# Varying a nanobody against an Ancylostoma zinc finger protein

The target is a zinc finger CHCC-type domain-containing protein from Ancylostoma.

Target sequence: MHLIAQRPPKDCGNERVVFCDGGHPALGHPRVFINLDKPGVHACGYCGNRFYNSHVTKGDDMKIEHLNC

Starting nanobody, numbered sequentially along the chain: QVQLVESGGGLVQAGGTLKLSCAASGSISNILRMAWYRQAPGKQRELVASINILDEIEYADSVKGRFTISKDNAENTLYLRMNSLKPEDTAVYYCKARDFYHSNLYDYWGQGTQVTVSS

The two are predicted to dock like this:
Amino acid sequence: MHLIAQRPPKDCGNERVVFCDGGHPALGHPRVFINLDKPGVHACGYCGNRFYNSHVTKGDDMKIEHLNC
Amino acid sequence: QVQLVESGGGLVQAGGTLKLSCAASGSISNILRMAWYRQAPGKQRELVASINILDEIEYADSVKGRFTISKDNAENTLYLRMNSLKPEDTAVYYCKARDFYHSNLYDYWGQGTQVTVSS
Repeated sequence: MHLIAQRPPKDCGNERVVFCDGGHPALGHPRVFINLDKPGVHACGYCGNRFYNSHVTKGDDMKIEHLNC
Repeated sequence: QVQLVESGGGLVQAGGTLKLSCAASGSISNILRMAWYRQAPGKQRELVASINILDEIEYADSVKGRFTISKDNAENTLYLRMNSLKPEDTAVYYCKARDFYHSNLYDYWGQGTQVTVSS
């Protein structure tokens, strides 16, 4: 039995804040802002898309997970 | 697609003031951050000032206290007011927009406007 793999997190460069609206034109969610200052990967609470700032998140920091509520 | 058109450059004496404008058009609802960069002859393009979607502002140390970045959301225009201009500020000034579309970052640049500060 295999778990379905999560979508890979998106490298947002040096951006401190990004937004997420689901990415799907018909099935999106309200736009929310996601702060990327803390090392780690930040998940959207609506759709589960994940983002990180590659200037503060390096190596094993990719194992740290934050949920944006 | 974002289009940027700069204006307001010119020749000014040291100590003078200029106001640059950057009109943004196209698909502008996804812009995360706008900025002014400048490039003097023989040098690399450098950040002058930026403002993000949450109105957080950064300035290069060389322009703090002299330059002010602002935006007009109703006119989709970015401004740079440059006071106390020095010959060292002579450069081509570029407007930059960074958008975040389908979780991808895209950068758009204007054609630039020349600022020349005479001593």

All structures and binding effects here are model predictions, and experiments might show something different.

## 1. Positions 32 and 104

Mutating the nanobody's Leu32 to Val and Asn104 to Trp makes predicted affinity fall sharply from the starting baseline. In the baseline, Leu32 of CDR1 lies against target Glu15, Val18 and Phe19, while Asn104 of CDR3 hydrogen-bonds to target Lys10. The variant has no reliable pose. Valine's shorter reach or tryptophan's bulk could be responsible.

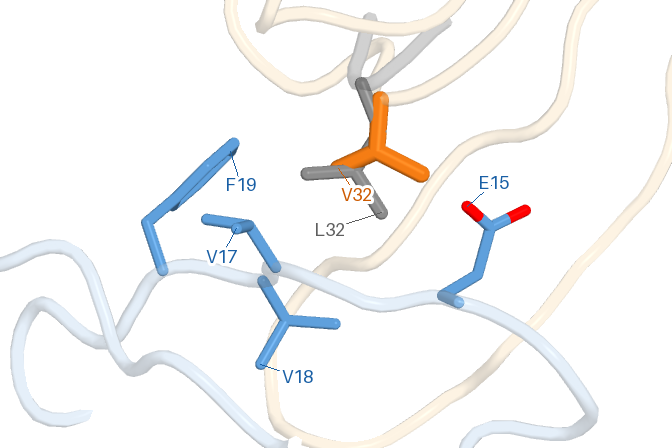
Leu32 to Val beside target Glu15, Val17, Val18 and Phe19, with the old side chain gray, the new one orange and target residues blue. The close-ups each come from a single predicted structure, whose polar contacts are dashed; some don't hold up in repeat predictions, and the text doesn't count them.

## 2. Positions 98 and 104

With Arg98 to Thr and Asn104 to Gly, the variant scores below the baseline, and its placement is uncertain. Arg98 in CDR3 forms a salt bridge with target Glu15, which short, neutral threonine cannot reproduce. Glycine also removes the side chain that bonds to target Lys10, so the two effects cannot be separated.

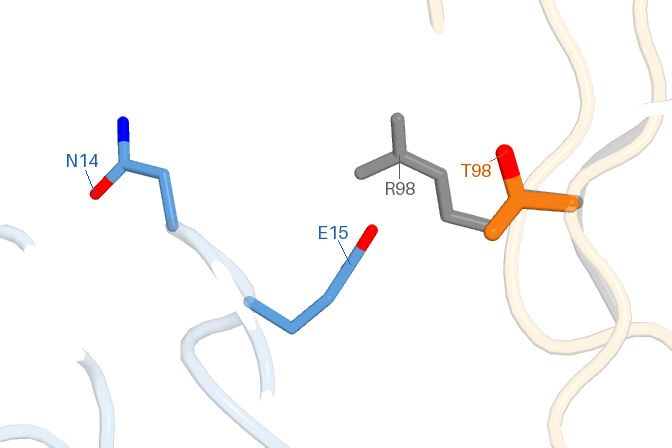
Arg98 to Thr near target Asn14 and Glu15.

## 3. Positions 32 and 102

A variant carrying Leu32 to Lys and His102 to Arg is predicted to bind much worse. No dependable complex emerges. Lysine would bring a charge to the greasy surface of target Val18 and Phe19, and arginine may not preserve the hydrogen bond from His102 to the backbone of target Gly23.

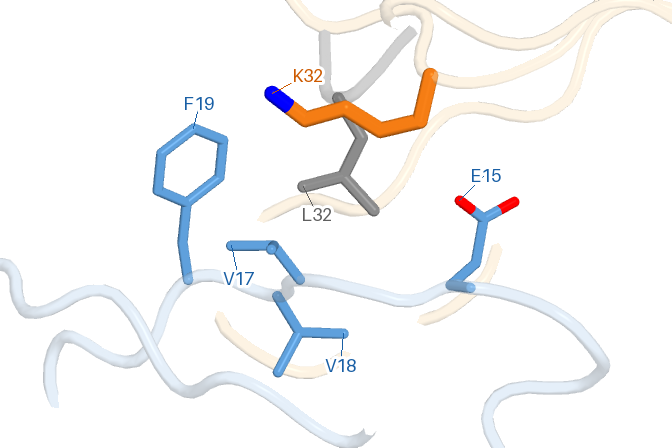
Leu32 to Lys beside target Glu15, Val17, Val18 and Phe19.

## 4. Positions 33, 98, 100 and 105

Arg33 to Tyr, Arg98 to Ser, Phe100 to Leu and Leu105 to Ile together lower predicted affinity steeply. Both arginines pair with target Glu15, and losing them may explain why the pose becomes unreliable. Phe100 and Leu105, which both touch target Cys12, cannot be judged individually here.

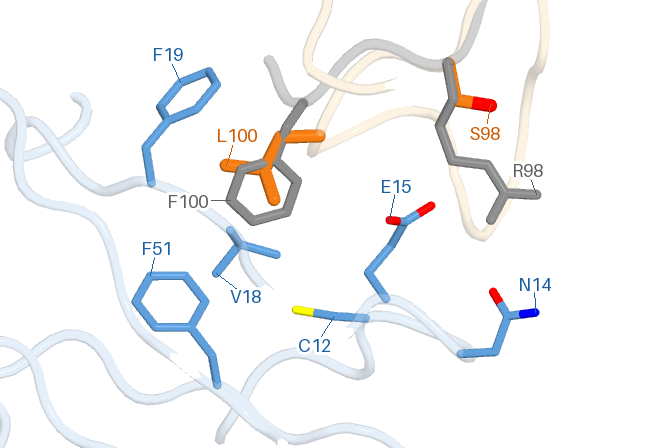
Phe100 to Leu and Arg98 to Ser, laid onto the baseline pose near target Cys12, Asn14, Glu15, Val18, Phe19 and Phe51.

## 5. Positions 53, 57, 101 and 104

Combining Ile53 to Phe, Ile57 to Thr, Tyr101 to Glu and Asn104 to Gly raises predicted affinity, and this variant becomes the baseline. In CDR2, Ile53 touches target Phe19 and Phe33; the larger phenylalanine keeps both and also reaches Val17 and Val18. Positions 57 and 101 have no persistent contact before or after.

Gly104 gives up the bond to target Lys10. Elsewhere, Leu32 loses target Glu15, Phe100 loses target Phe19, and His102 loses its bond to target Gly23. Fuller coverage of the hydrophobic strands plausibly outweighs these losses, though no mutation is isolated.

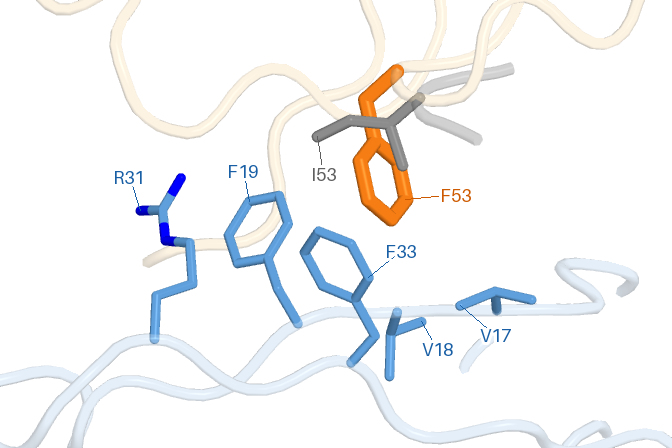
Ile53 to Phe among target Val17, Val18, Phe19, Arg31 and Phe33.

## 6. Positions 29, 31, 33 and 56

After Ser29 to Lys, Ile31 to Val, Arg33 to Lys and Glu56 to Asn, the variant scores far below the baseline. It has no trustworthy pose. Asparagine cannot maintain the salt bridge from Glu56 to target Arg16, and lysine may not match the geometry of Arg33 at target Glu15. Ser29 has a backbone hydrogen bond to target Arg31, while Ile31 only grazes target Phe19.

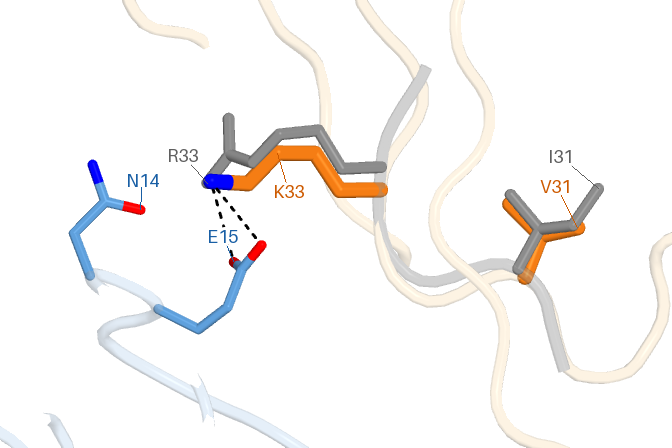
Arg33 to Lys and Ile31 to Val, with target Asn14 and Glu15.

## 7. Positions 28, 57, 98 and 101

The mutations Ile28 to Thr, Thr57 to Ile, Arg98 to Gly and Glu101 to Gly bring a large fall in predicted affinity. Of the replaced residues, only Arg98 has lasting contact with the target, so its salt bridge to Glu15 is the likeliest loss. The added glycines might also loosen CDR3, but the modelled complex is too uncertain to tell.

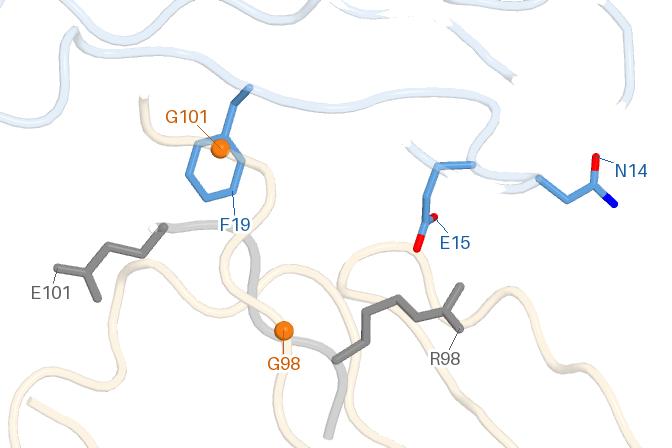
Arg98 to Gly and Glu101 to Gly near target Asn14, Glu15 and Phe19.

## 8. Positions 54 and 101

Changing Leu54 to Asp and Glu101 to Thr gives a variant that is predicted to bind worse. Leu54 rests on target Val17 and Phe33, whereas aspartate makes no lasting contact, as expected of a carboxylate facing a nonpolar surface. Neighboring Phe53 also loses target Val18 and Phe19. New contacts from Leu32 to target Glu15 and His102 to target Gly23 apparently do not compensate. Position 101 stays clear of the target, which suggests that position 54 matters more.

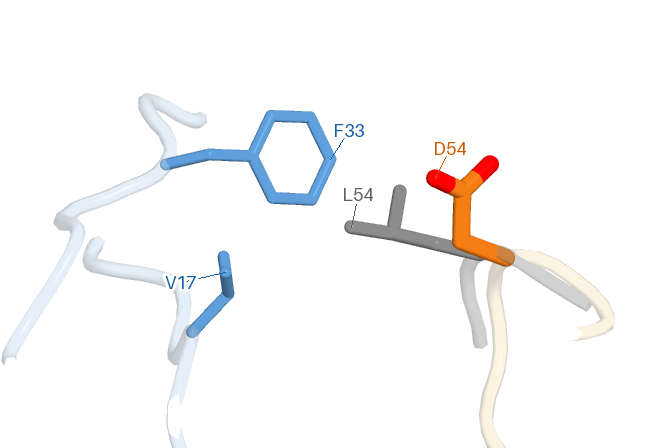
Leu54 to Asp beside target Val17 and Phe33.

## 9. Position 100

Phe100 to Leu, made alone, scores above the baseline and is carried forward. Leucine touches the same target residues as phenylalanine: Lys10, Cys12, Val18 and Phe51. The differences lie around it. Leu32 and Leu105 now reach target Glu15, and Glu101 gains a backbone hydrogen bond to target Lys10, while Asn30 loses target Phe19 and Leu32 loses target Val18. The smaller, more flexible side chain may let CDR3 settle more comfortably.

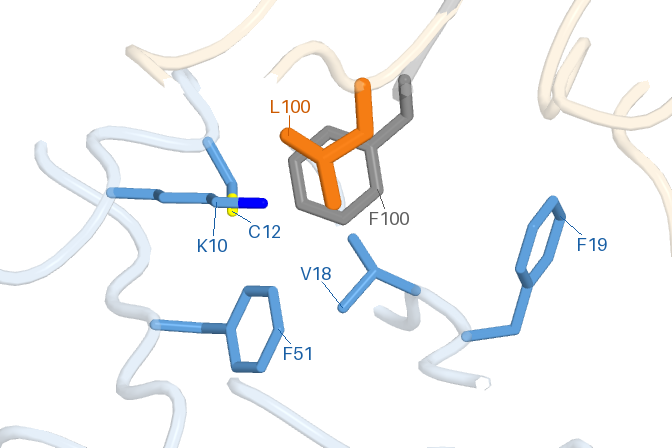
Phe100 to Leu among target Lys10, Cys12, Val18, Phe19 and Phe51.

## 10. Positions 33, 53, 100 and 105

Predicted affinity falls heavily with Arg33 to Glu, Phe53 to Tyr, Leu100 to Phe and Leu105 to Ile. No reliable pose is found. Glutamate would face target Glu15 with a like charge, and tyrosine adds a hydroxyl at the hydrophobic patch. The variant also undoes the favorable mutation at 100 and reshapes the residue against target Cys12 and Glu15 at 105.

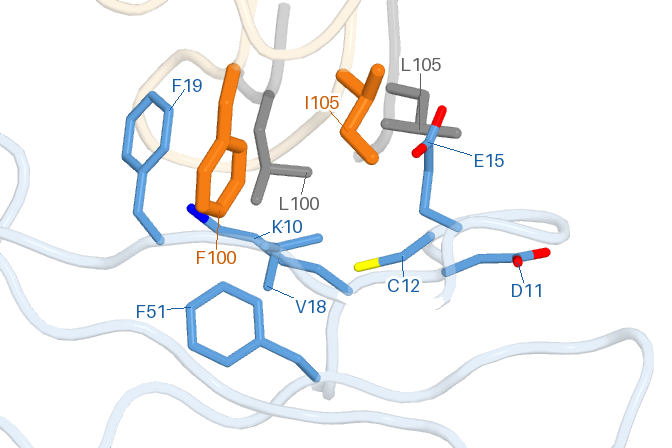
Leu100 to Phe and Leu105 to Ile, laid onto the baseline pose near target Lys10, Asp11, Cys12, Glu15, Val18, Phe19 and Phe51.

## 11. Positions 53 and 104

The pair Phe53 to Thr and Gly104 to Ser is predicted to bind much worse. Small, polar threonine is unlikely to span target Val17, Val18, Phe19 and Phe33 as the ring does. Gly104 only brushes target Lys10 and Asp11, but with the pose unresolved, serine may contribute too.

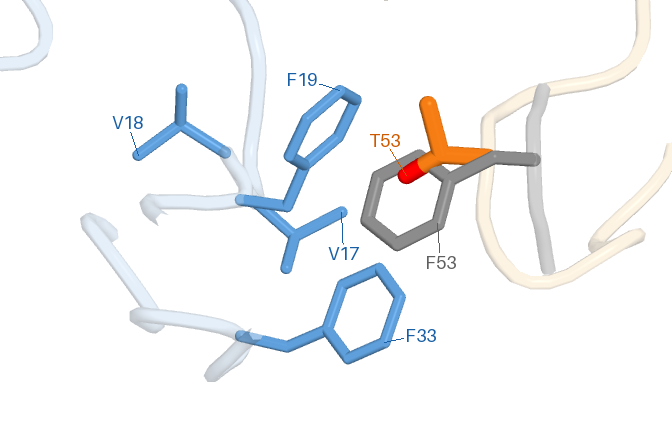
Phe53 to Thr beside target Val17, Val18, Phe19 and Phe33.

## 12. Position 53

On its own, Phe53 to Val scores far below the baseline. Valine still touches target Val17, Phe19 and Phe33 but misses Val18. The surrounding interface shifts: Ser29 loses its bond to target Arg31, Leu100 loses target Val18, Leu32 trades target Phe19 for Val18, and Asn30 gains contact and a hydrogen bond with target Phe19. Hydrophobicity alone seems insufficient here; the size of the ring probably helps hold the arrangement together.

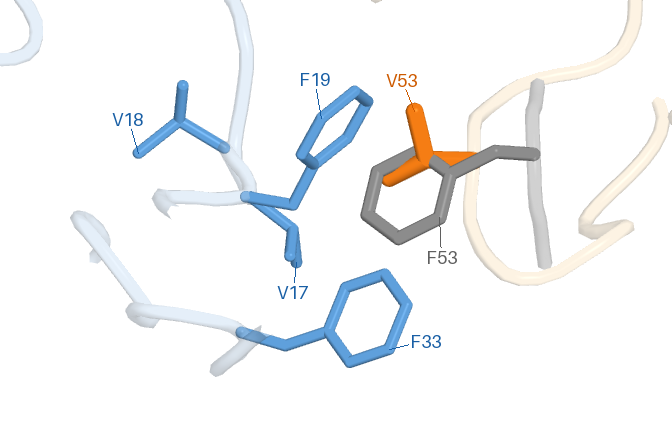
Phe53 to Val beside target Val17, Val18, Phe19 and Phe33.

## 13. Positions 31, 33, 56 and 98

Introducing Ile31 to Tyr, Arg33 to Leu, Glu56 to Ile and Arg98 to Lys sends predicted affinity far down. The nanobody can no longer be placed with confidence. Leucine and isoleucine remove the charges that pair with target Glu15 and Arg16, and lysine alters the remaining partner of Glu15. Tyrosine also adds bulk near target Phe19.

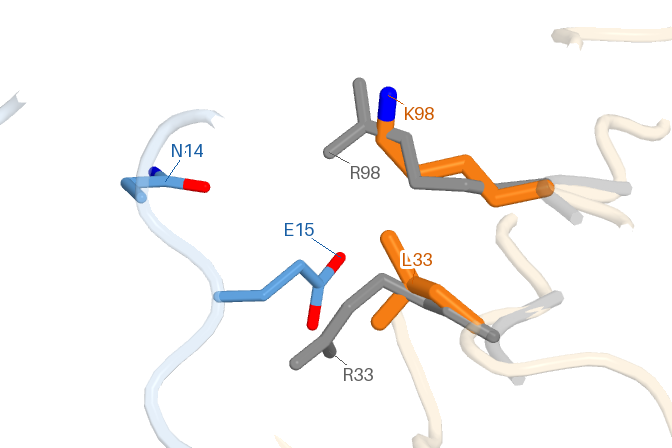
Arg98 to Lys and Arg33 to Leu, laid onto the baseline pose near target Asn14 and Glu15.

## 14. Position 29

Ser29 to Asn leaves predicted affinity essentially unchanged, and the baseline keeps serine. Both residues make the same backbone hydrogen bond to target Arg31, an interaction that presumably depends little on which small polar side chain is present.

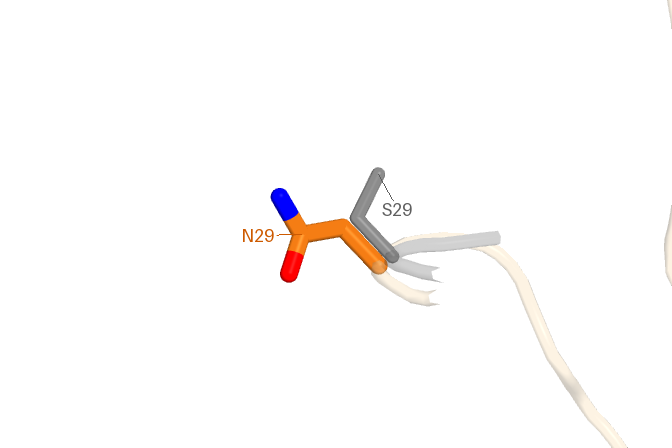
Ser29 to Asn, with no target residue close enough to be drawn.

## 15. Positions 53, 98, 104 and 105

With Phe53 to Val, Arg98 to Lys, Gly104 to Ser and Leu105 to Ser, the variant is predicted to bind far worse. Its pose is uncertain. Valine at 53 is costly even alone and could suffice as an explanation. That obscures the effects of lysine at target Glu15 and of the serines, one of which removes the leucine lying against target Cys12.

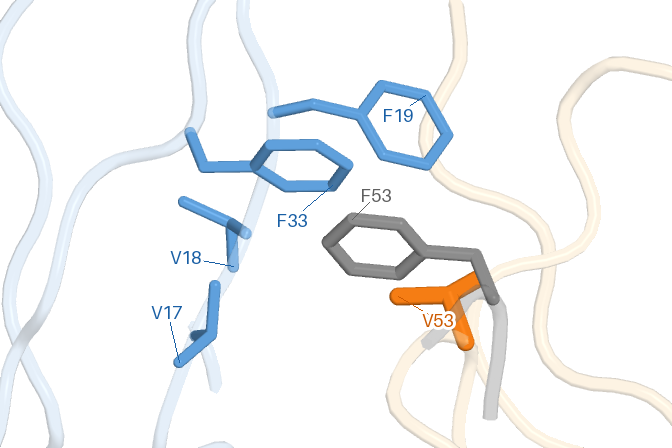
Phe53 to Val near target Val17, Val18, Phe19 and Phe33.

## 16. Positions 103 and 105

Predicted affinity rises with Ser103 to Gly and Leu105 to Tyr, and the pair enters the baseline. Where Leu105 touches target Cys12 and Glu15, tyrosine lies along Asp11, Cys12 and Gly13, and its backbone hydrogen-bonds to that of Asp11. Ser103 has no persistent contact, while glycine lightly skims target Pro9, Lys10 and Asp11.

A backbone hydrogen bond to target Lys10 now comes from Leu100 instead of Glu101, though Leu100 no longer packs against that lysine. Glycine's flexibility and tyrosine's broad face may together fit CDR3 to this target loop; neither is tested alone.

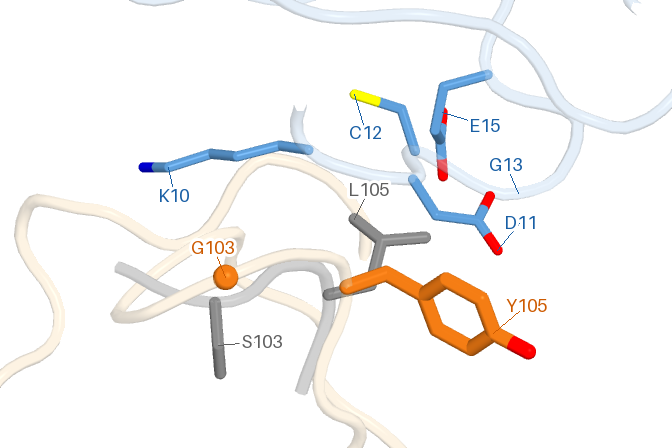
Leu105 to Tyr and Ser103 to Gly along target Lys10, Asp11, Cys12, Gly13 and Glu15.

## 17. Position 32

Leu32 to Trp scores well below the baseline, a large loss. Tryptophan retains contact with target Val18 and Phe19 but loses Glu15. That modest change does not fully explain the result, although the rigid indole may fit poorly in a space suited to leucine.

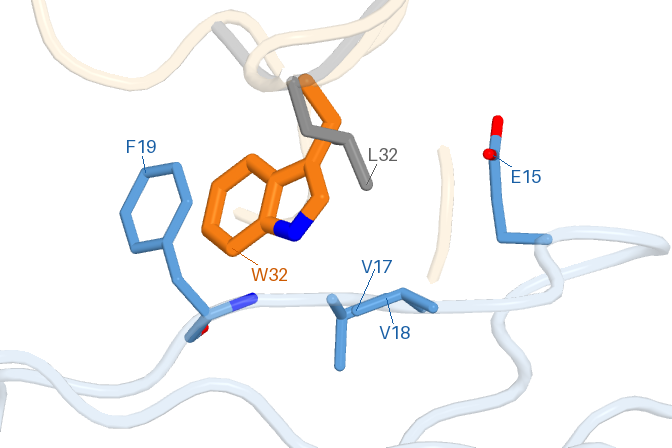
Leu32 to Trp beside target Glu15, Val17, Val18 and Phe19.

## 18. Position 100

Returning Leu100 to Phe causes predicted affinity to fall sharply. The ring keeps only target Phe51, losing Cys12, Val18 and the backbone bond to Lys10. Tyr105 lets go of target Asp11, and Arg98 loses its close packing with target Glu15. New contacts from Asn30 to target Phe19 and Arg31, and from His102 to target Gly23, do not make up for this. Phenylalanine is accommodated in earlier baselines, but its bulk appears to disrupt this closer fit of CDR3.

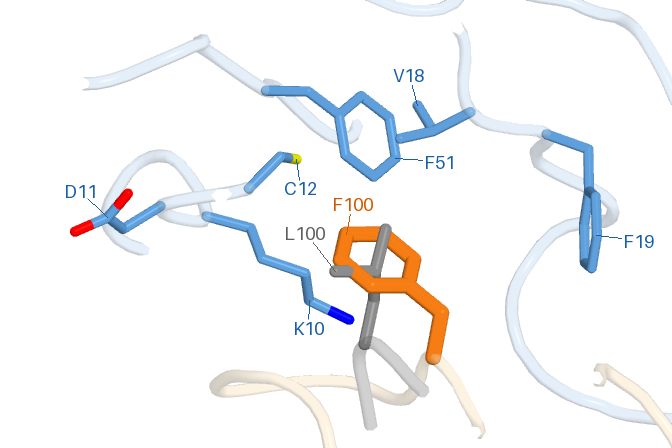
Leu100 to Phe among target Lys10, Asp11, Cys12, Val18, Phe19 and Phe51.

## 19. Position 33

The single mutation Arg33 to Tyr is predicted to bind far worse, and it leaves no credible pose. Arginine both lies against target Glu15 and forms a salt bridge with it, while tyrosine offers no positive charge. Arg98 is still present, so it apparently cannot anchor this site alone.

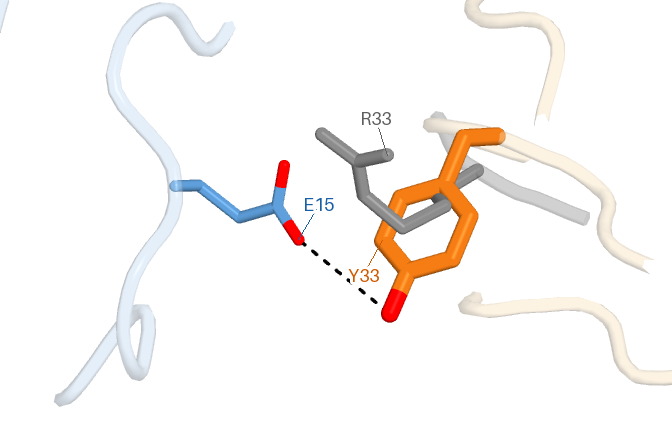
Arg33 to Tyr beside target Glu15.

## The resulting design and what the target favors

The best design overall is variant 16, which is predicted to bind far better than the start and has a confidently modelled interface. It carries Ile53 to Phe, Ile57 to Thr, Phe100 to Leu, Tyr101 to Glu, Ser103 to Gly, Asn104 to Gly and Leu105 to Tyr.

Final sequence: QVQLVESGGGLVQAGGTLKLSCAASGSISNILRMAWYRQAPGKQRELVASINFLDETEYADSVKGRFTISKDNAENTLYLRMNSLKPEDTAVYYCKARDLEHGGYYDYWGQGTQVTVSS

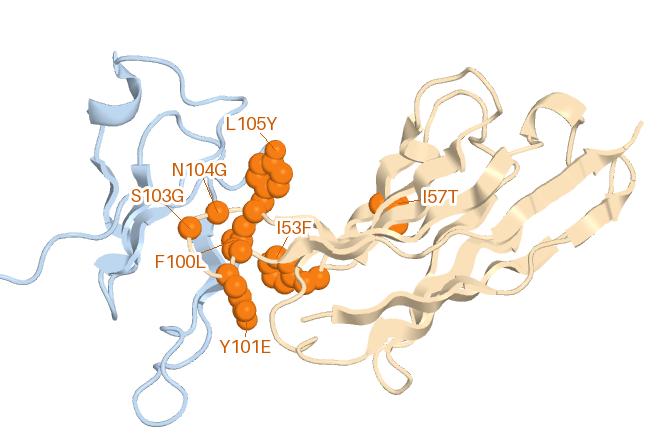
The final complex, with the target pale blue, the nanobody pale orange and side chains that differ from the start as orange spheres.

The predictions favor nonpolar side chains of well-matched size over the target's strands. On the nanobody, Phe53 spans target Val17, Val18, Phe19 and Phe33, flanked by Leu32 and Leu54, while Leu100 fits against target Cys12, Val18 and Phe51. Beside this core, they favor complementary charges: Arg33 and Arg98 at target Glu15, and Glu56 at target Arg16. Of these, only Arg33 is tested alone.

Along the target loop from Lys10 to Gly13, the favored arrangement combines Gly103 and Tyr105 with backbone hydrogen bonds from positions 100 and 105. Position 29 accepts serine or asparagine. The predictions argue against shrinking residue 53, putting bulky rings at 32 or 100, placing charges on the hydrophobic patch, and removing the arginines that hold target Glu15.